The target is the guanylate kinase/L-type calcium channel beta subunit domain-containing protein from Clostridium sp. AF50-3.

Target sequence: MKEIPMSKKTIFLVAGRSAVGKSSLVHAVCEKTGLVPVKSYATRPPRPGETSENSDHIFISEEDVAGYENDMVAYTEINGAKYFVTREILDESDIYVIDPAGIKFLLDTVGDEYNFIQVYIRVPSSTAKQRAAQRGDAVFEERRKSEDEHFSQYEHDMPWQYHILNDGTFESGVEKLERIIRKEQERAKAETNS

Starting nanobody, numbered sequentially: QVQLVESGGGLVQAGGSLRLSCVVSGSIPSINLMGWYRQAPGKQRELVAAILNESNPRYVDSVKGRFTISKDNAKKTVYLQMNSLKPEDTADYFCNLFQMTSGAEYVWGQGTQVTVSS

The predicted pose of the binder on its target:
Amino acid sequence: MKEIPMSKKTIFLVAGRSAVGKSSLVHAVCEKTGLVPVKSYATRPPRPGETSENSDHIFISEEDVAGYENDMVAYTEINGAKYFVTREILDESDIYVIDPAGIKFLLDTVGDEYNFIQVYIRVPSSTAKQRAAQRGDAVFEERRKSEDEHFSQYEHDMPWQYHILNDGTFESGVEKLERIIRKEQERAKAETNS
Amino acid sequence: QVQLVESGGGLVQAGGSLRLSCVVSGSIPSINLMGWYRQAPGKQRELVAAILNESNPRYVDSVKGRFTISKDNAKKTVYLQMNSLKPEDTADYFCNLFQMTSGAEYVWGQGTQVTVSS
Repeated sequence: MKEIPMSKKTIFLVAGRSAVGKSSLVHAVCEKTGLVPVKSYATRPPRPGETSENSDHIFISEEDVAGYENDMVAYTEINGAKYFVTREILDESDIYVIDPAGIKFLLDTVGDEYNFIQVYIRVPSSTAKQRAAQRGDAVFEERRKSEDEHFSQYEHDMPWQYHILNDGTFESGVEKLERIIRKEQERAKAETNS
Repeated sequence: QVQLVESGGGLVQAGGSLRLSCVVSGSIPSINLMGWYRQAPGKQRELVAAILNESNPRYVDSVKGRFTISKDNAKKTVYLQMNSLKPEDTADYFCNLFQMTSGAEYVWGQGTQVTVSS
């Protein structure tokens, strides 16, 4: 007879198209709840004023990447720059803003070691276009077109446990995400105590 | 223009062993995720094993202890050593490469059939 294993660490994976506000929602929820967001290592140069302390990234040199290769659990390259997350980072974190392809990679590397909760955030297309125009994002239509091919498939095919329609105030989006987090935390506590 | 070619499938009796090979042609990043999936008739393709570097393998529970994935970066080859084969291991086996550049996507081989007779 097999003993019930110790509960796996819960990590929330938050995905969505550009301009849905997922990073802002996650940061606000982290401040309210004390959850720790994932920071990925990055080899791109910091932008003016950007530091590892104020960014979603920990900046490292290209030559340092080799020292992390045995510990990588998520990895991608964008415009020649490397972005990755280690097992240590996941073990110290609770919530990860990540794209759907990154989720597939993560599940293929450590999918049975964590309790990943997949959350998809969406806005109506008209809302996203209006937000981009208000900020002067001239490339929004090009980015949206590129995303339509990939994200349409992901919206239907991935096993999202939760969907958030972020069509109201910022505070209502934060409340929706916070509610999901508390629900899953209570579920995890019940499994550990039983 | 990356291509994956699997080999090593065949017919084997239960309890037997097979070693699958997957050779990658074309240019790939030095850090890449490769793996083996399988698809039995009427079923969805499922992960069997994956490896990010030569020392970080992952296995699904049904094959742990029986299958070993390994990668030879110099030969651009990933292997699946399958021991203690069971009839339920019968499937088409597919090698894949997860390309981790902008627009990340899987590249698939054409597959190799494994049939395990009782």

All structures and binding effects here are computed, and none has been tested experimentally.

## Mutant 1

Does binding drop when the nanobody takes L to P at position 33, A to I at position 104 and Y to N at position 106?

Prediction: Yes, it drops, so the starting sequence remains the working design.

Originally, L33 rests against target F105 and T109, A104 grazes target A101, and Y106 lies along target K104 while hydrogen-bonding to D108. The mutant has no reliable placement, so its contacts are unknown.

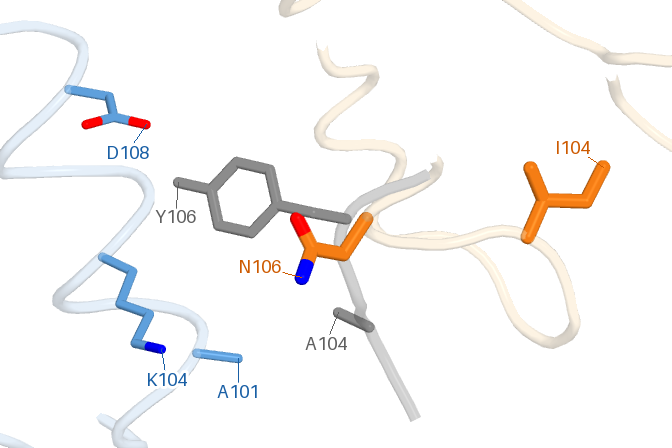
Y106N and A104I overlaid on the earlier pose near target A101, K104 and D108, with old side chains gray, new ones orange and target residues blue. Each close-up shows one of several predicted models, with close polar atoms joined by dashes; the text follows the consensus of the predictions, so the two can differ.

## Mutant 2

Do I to T at position 31 and L to G at position 33 weaken or strengthen the grip?

Prediction: They weaken it sharply.

Both positions are in CDR1, the first binding loop, where I31 nestles against target E69, M72 and Y75. No dependable pose emerges, plausibly because threonine and glycine offer less hydrophobic surface.

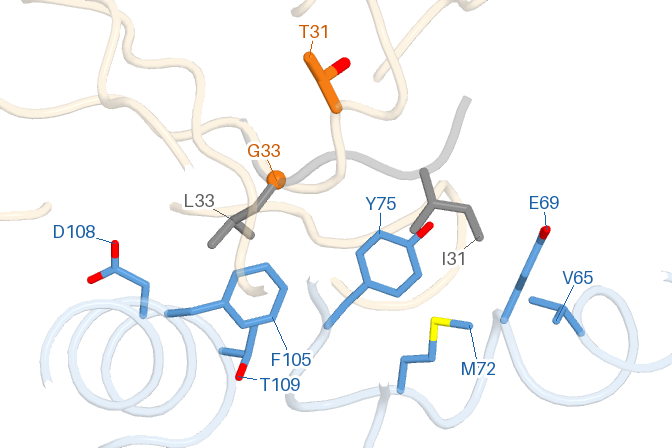
I31T and L33G overlaid on the earlier pose near target M72, Y75 and F105.

## Mutant 3

Will R to Y at position 58 make binding worse?

Prediction: Yes, much worse.

In CDR2, R58 hydrogen-bonds to the backbone of target L107, touches D108 and T109, and forms a salt bridge with D112. The mutant's placement is uncertain, but tyrosine lacks the positive charge that likely suits this acidic patch.

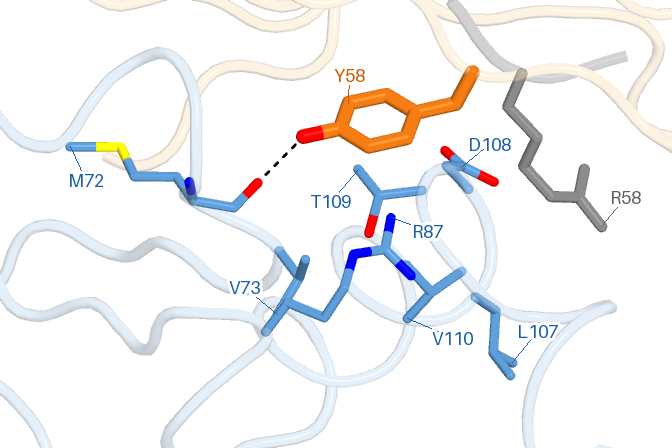
R58Y near target L107, D108 and T109.

## Mutant 4

Does binding fall with P to I at position 29 and S to L at position 102?

Prediction: Yes, it falls.

P29 brushes target E77, and S102 in CDR3 shares a backbone hydrogen bond with it. Leucine could make that bond too, and without a trustworthy pose the loss goes unexplained.

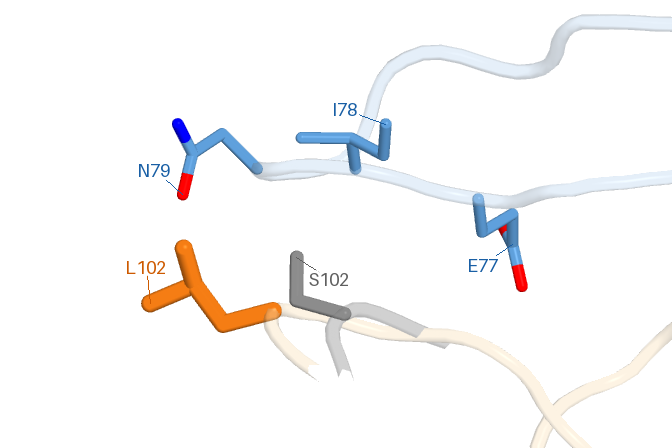
S102L near target E77, I78 and N79.

## Mutant 5

Is the grip looser or tighter with N to D at position 53, S to T at position 102 and Y to W at position 106?

Prediction: Far looser.

N53 sits at the edge of target E69, which might repel an aspartate. Tryptophan also lacks the hydroxyl that Y106 offers target D108. The model settles on no pose, and the causes cannot be separated.

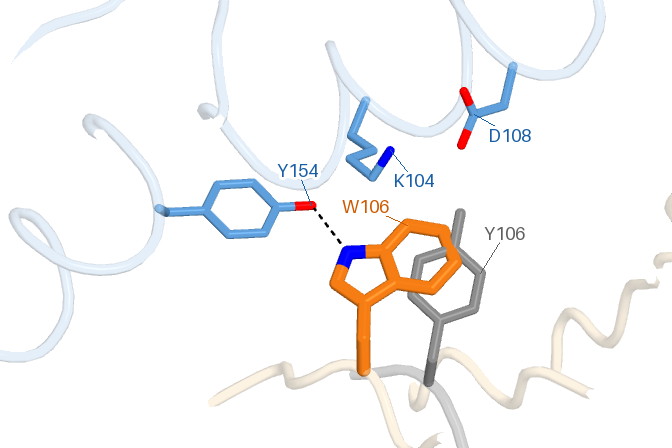
Y106W near target K104, D108 and Y154.

## Mutant 6

Does a mutant with I to L at position 31, R to S at position 58 and Y to N at position 59 bind worse?

Prediction: Yes, by a wide margin.

Y59 only skims target D112, while I31 and R58 are well engaged. The new contacts are unknown. Losing the arginine's salt bridge is a reasonable suspect, though its companions may contribute.

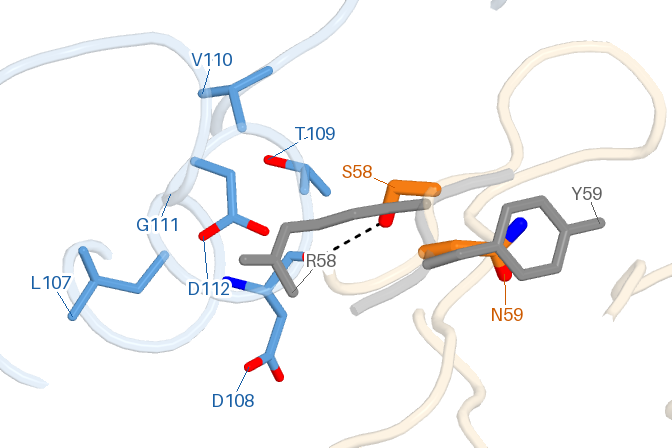
R58S and Y59N near target L107, D108 and D112.

## Mutant 7

Does binding decline after L to D at position 52 and Y to F at position 106?

Prediction: Yes, steeply.

L52 leans on target M72 and F105, a greasy surface where burying a charge should be costly. Phenylalanine, meanwhile, cannot hydrogen-bond to target D108. Either could account for the lack of a convincing pose.

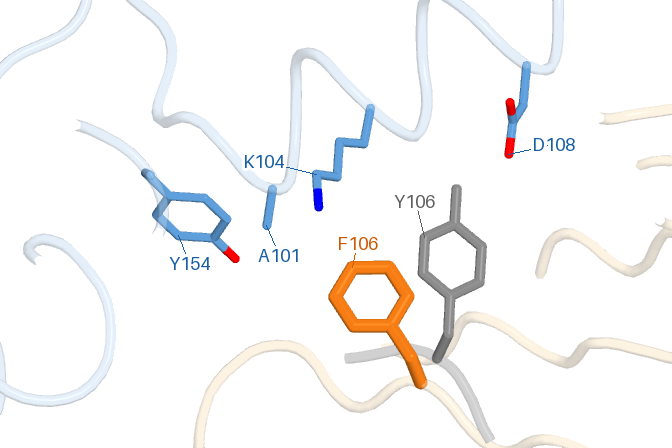
Y106F overlaid on the earlier pose near target K104 and D108.

## Mutant 8

What happens to the grip with L to Y at position 33, A to M at position 104 and Y to H at position 106?

Prediction: It weakens greatly.

Tyrosine may crowd the space L33 occupies beside target F105 and T109. With the residues facing target A101 and K104 also changed, and no reliable placement, that remains a guess.

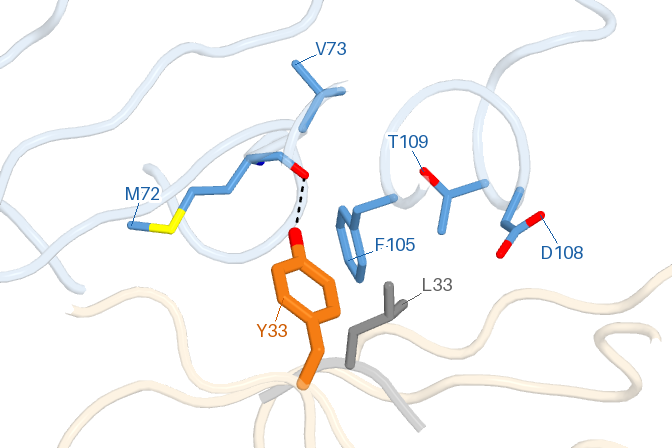
L33Y near target F105, D108 and T109.

## Mutant 9

Will G to P at position 103 bind worse?

Prediction: No, better, and this becomes the working design.

G103 has no lasting contact, whereas proline settles against target H150. Its ring also restricts the backbone, which may help hold CDR3 in a useful shape. The gain comes even though nanobody I31 loses touch with target E69.

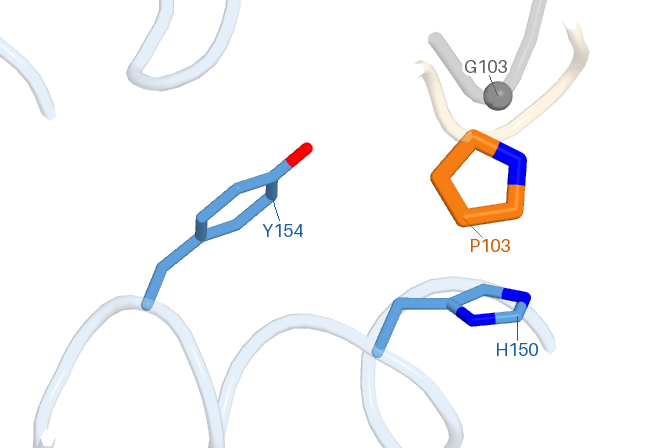
G103P near target H150 and Y154.

## Mutant 10

Does binding go down with N to S at position 53, S to A at position 55 and S to R at position 102?

Prediction: No, it goes up, and all three carry forward.

Position 53 gives up a hydrogen bond that N53 now makes to target E69, while A55 sits more snugly against target N70 than serine does. Position 102 trades a glancing contact with target H150 for one with S146. Nanobody I31 regains target E69, and L47 leaves target D108. These mixed shifts don't clearly explain the gain.

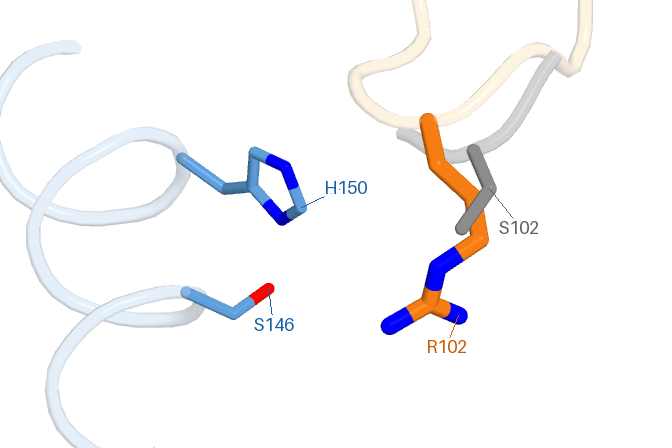
S102R near target S146 and H150.

## Mutant 11

Do L to I at position 33, M to P at position 100 and Y to E at position 106 loosen or tighten the hold?

Prediction: They loosen it.

I33 keeps target F105 but exchanges T109 for D108. P100 retains methionine's contacts, adding target Y75 and a backbone bond with E77. E106 replaces a hydrogen bond to target D108 with a salt bridge to K104. Nanobody R102 also pairs with target D99, although I31 slips off target E69. Despite the new contacts, the mutant loses, for no obvious reason.

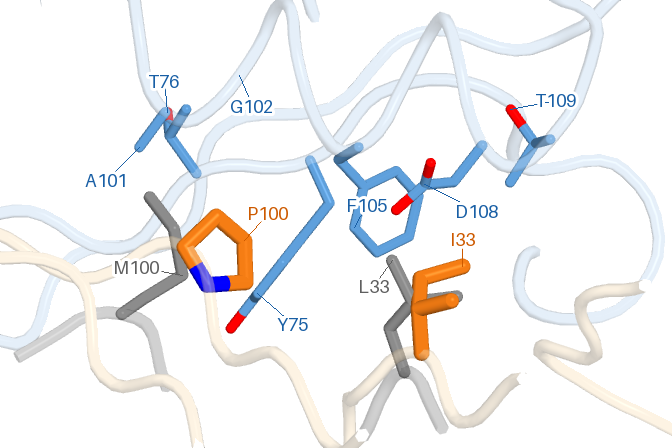
M100P and L33I near target Y75, T76 and F105.

## Mutant 12

Is binding worse with L to I at position 33 and N to Q at position 56?

Prediction: Yes, far worse.

N56 hydrogen-bonds to target R87 and the backbone of N70. Glutamine carries the same amide one carbon farther out and may overshoot. However, no firm pose results, and isoleucine's different branching could also matter beside target F105.

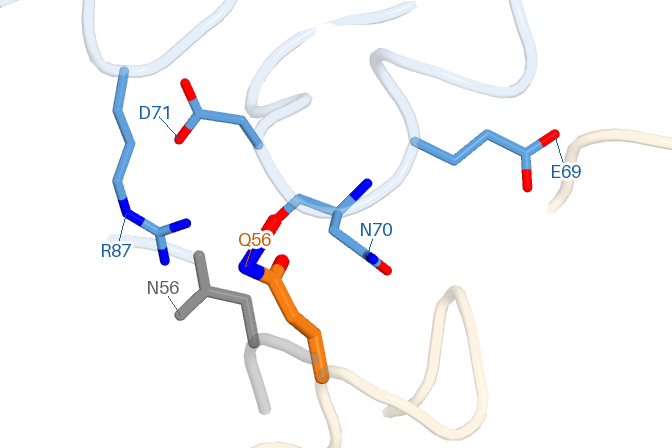
N56Q near target E69, N70 and R87.

## Mutant 13

Does I to E at position 31 reduce binding?

Prediction: Yes, drastically.

This lone substitution puts a negative charge where isoleucine meets target M72, Y75 and the acidic E69. The pose becomes uncertain, probably through lost hydrophobic contact and charge repulsion.

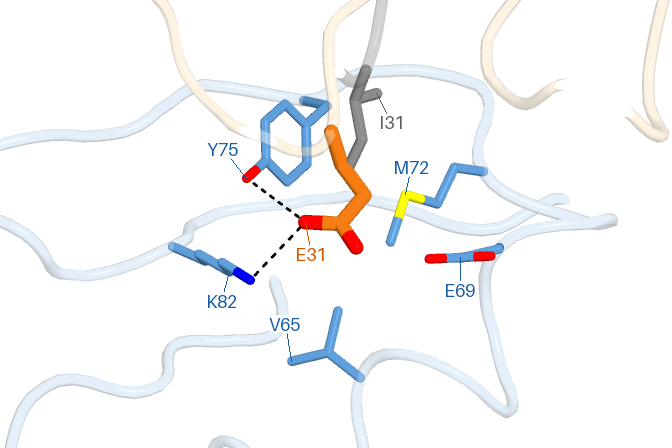
I31E near target E69, M72 and Y75.

## Mutant 14

Do A to P at position 104 and E to L at position 105 weaken or strengthen the grip?

Prediction: They strengthen it, and both join the working design.

Proline turns a faint contact with target A101 into a fuller one and may further stiffen CDR3. Position 105 has no persistent contact before or after, though removing its charge could help indirectly.

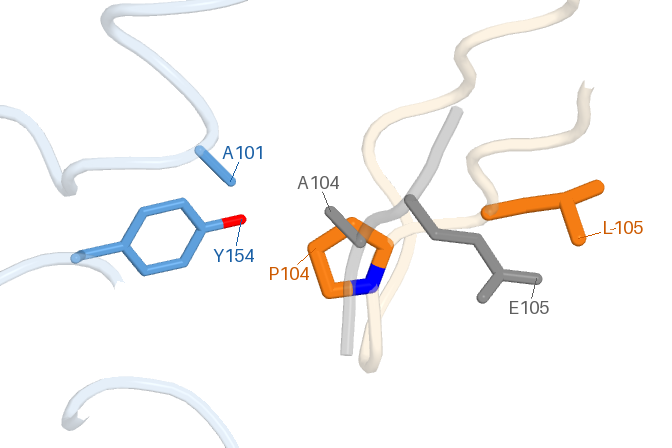
A104P and E105L near target A101 and Y154.

## Mutant 15

Will P to A at position 29 and Y to E at position 106 bind worse?

Prediction: No, about equally, and the working design stays unchanged.

Alanine mostly withdraws from target E77. Y106 now rests on and hydrogen-bonds to target K104, and glutamate's salt bridge to that lysine may compensate. Nanobody L33 also picks up target D108, and F98 gains target A101 and Y154.

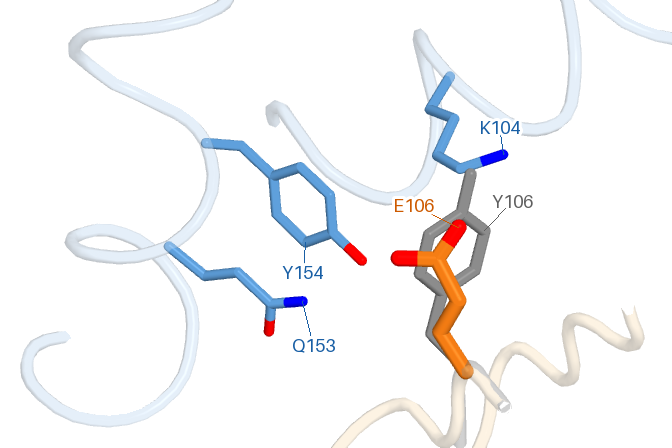
Y106E near target K104, Q153 and Y154.

## Mutant 16

Does binding decrease with P to G at position 29, P to T at position 57 and M to A at position 100?

Prediction: No, it increases, making this the working design.

G29 lets go of target E77, and position 57 remains out of contact. A100 sheds target G102 and F105 and gains Y75, keeping T76, A101 and the backbone bond with E77.

Elsewhere, nanobody S30 and S53 gain hydrogen bonds to target K82 and N70, and L33 reaches target D108. Nanobody N56 loses its bond to the target N70 backbone, and K64 its salt bridge to target D112. The loops may be reseating, but no single substitution can be credited.

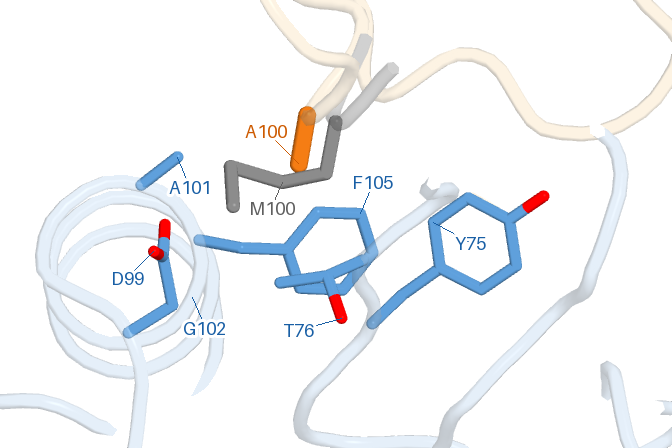
M100A near target Y75, T76, A101 and F105.

## Mutant 17

Is the hold weaker or stronger with S to W at position 30, R to L at position 58 and T to R at position 101?

Prediction: Much weaker.

W30 forfeits the hydrogen bond to target K82, while R101 touches target E77 just as threonine does. L58 lies against target D108, T109, V110 and D112, but loses arginine's salt bridge and its bonds to the target backbone. Nanobody N56 also drops contacts with target E69 and N70. Gains elsewhere, including nanobody K64 rejoining target D112, apparently fall short.

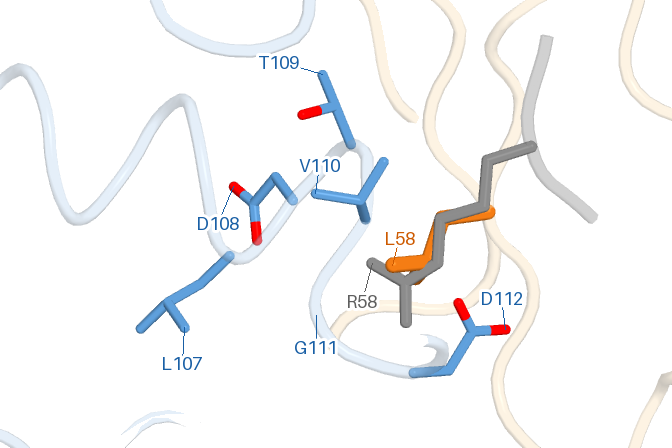
R58L near target L107, D108, T109 and D112.

## What this target wants

The best design is mutant 16, which builds on mutants 9, 10 and 14. It has a confidently modeled interface and is predicted to bind far better than the start.

Final sequence: QVQLVESGGGLVQAGGSLRLSCVVSGSIGSINLMGWYRQAPGKQRELVAAILSEANTRYVDSVKGRFTISKDNAKKTVYLQMNSLKPEDTADYFCNLFQATRPPLYVWGQGTQVTVSS

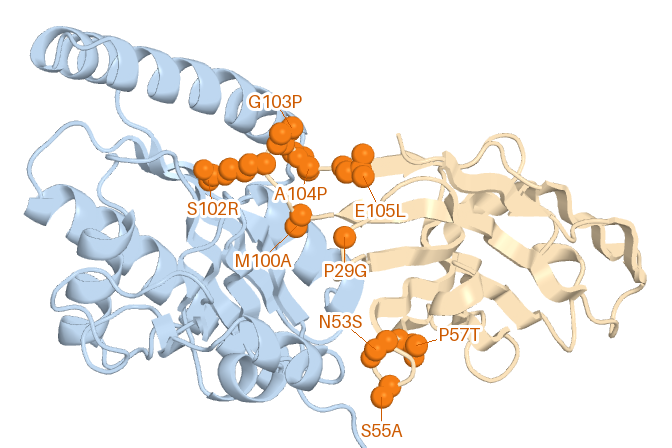
The final complex, with the target pale blue, the nanobody pale orange and side chains that differ from the start as orange spheres.

The predictions favor a hydrophobic center, with nanobody I31, L33, L52 and F98 covering target M72, Y75 and F105. Around it, they favor polar anchors: R58 at target D112 and the L107 and D108 backbone, N56 and S53 around target N70, and S30 at target K82.

In CDR3, alanine suffices at position 100, whose backbone pairs with target E77. R102 ends up bridging to target D99, and prolines suit positions 103 and 104, near target H150 and Y154. Position 106 faces target K104 and appears to accept tyrosine or glutamate.

The clearest things to avoid are glutamate at position 31 and replacing R58, as each has a single substitution predicted to do great harm. Changes at L33, L52 and N56 also fare poorly, though always alongside others, so those warnings are less certain.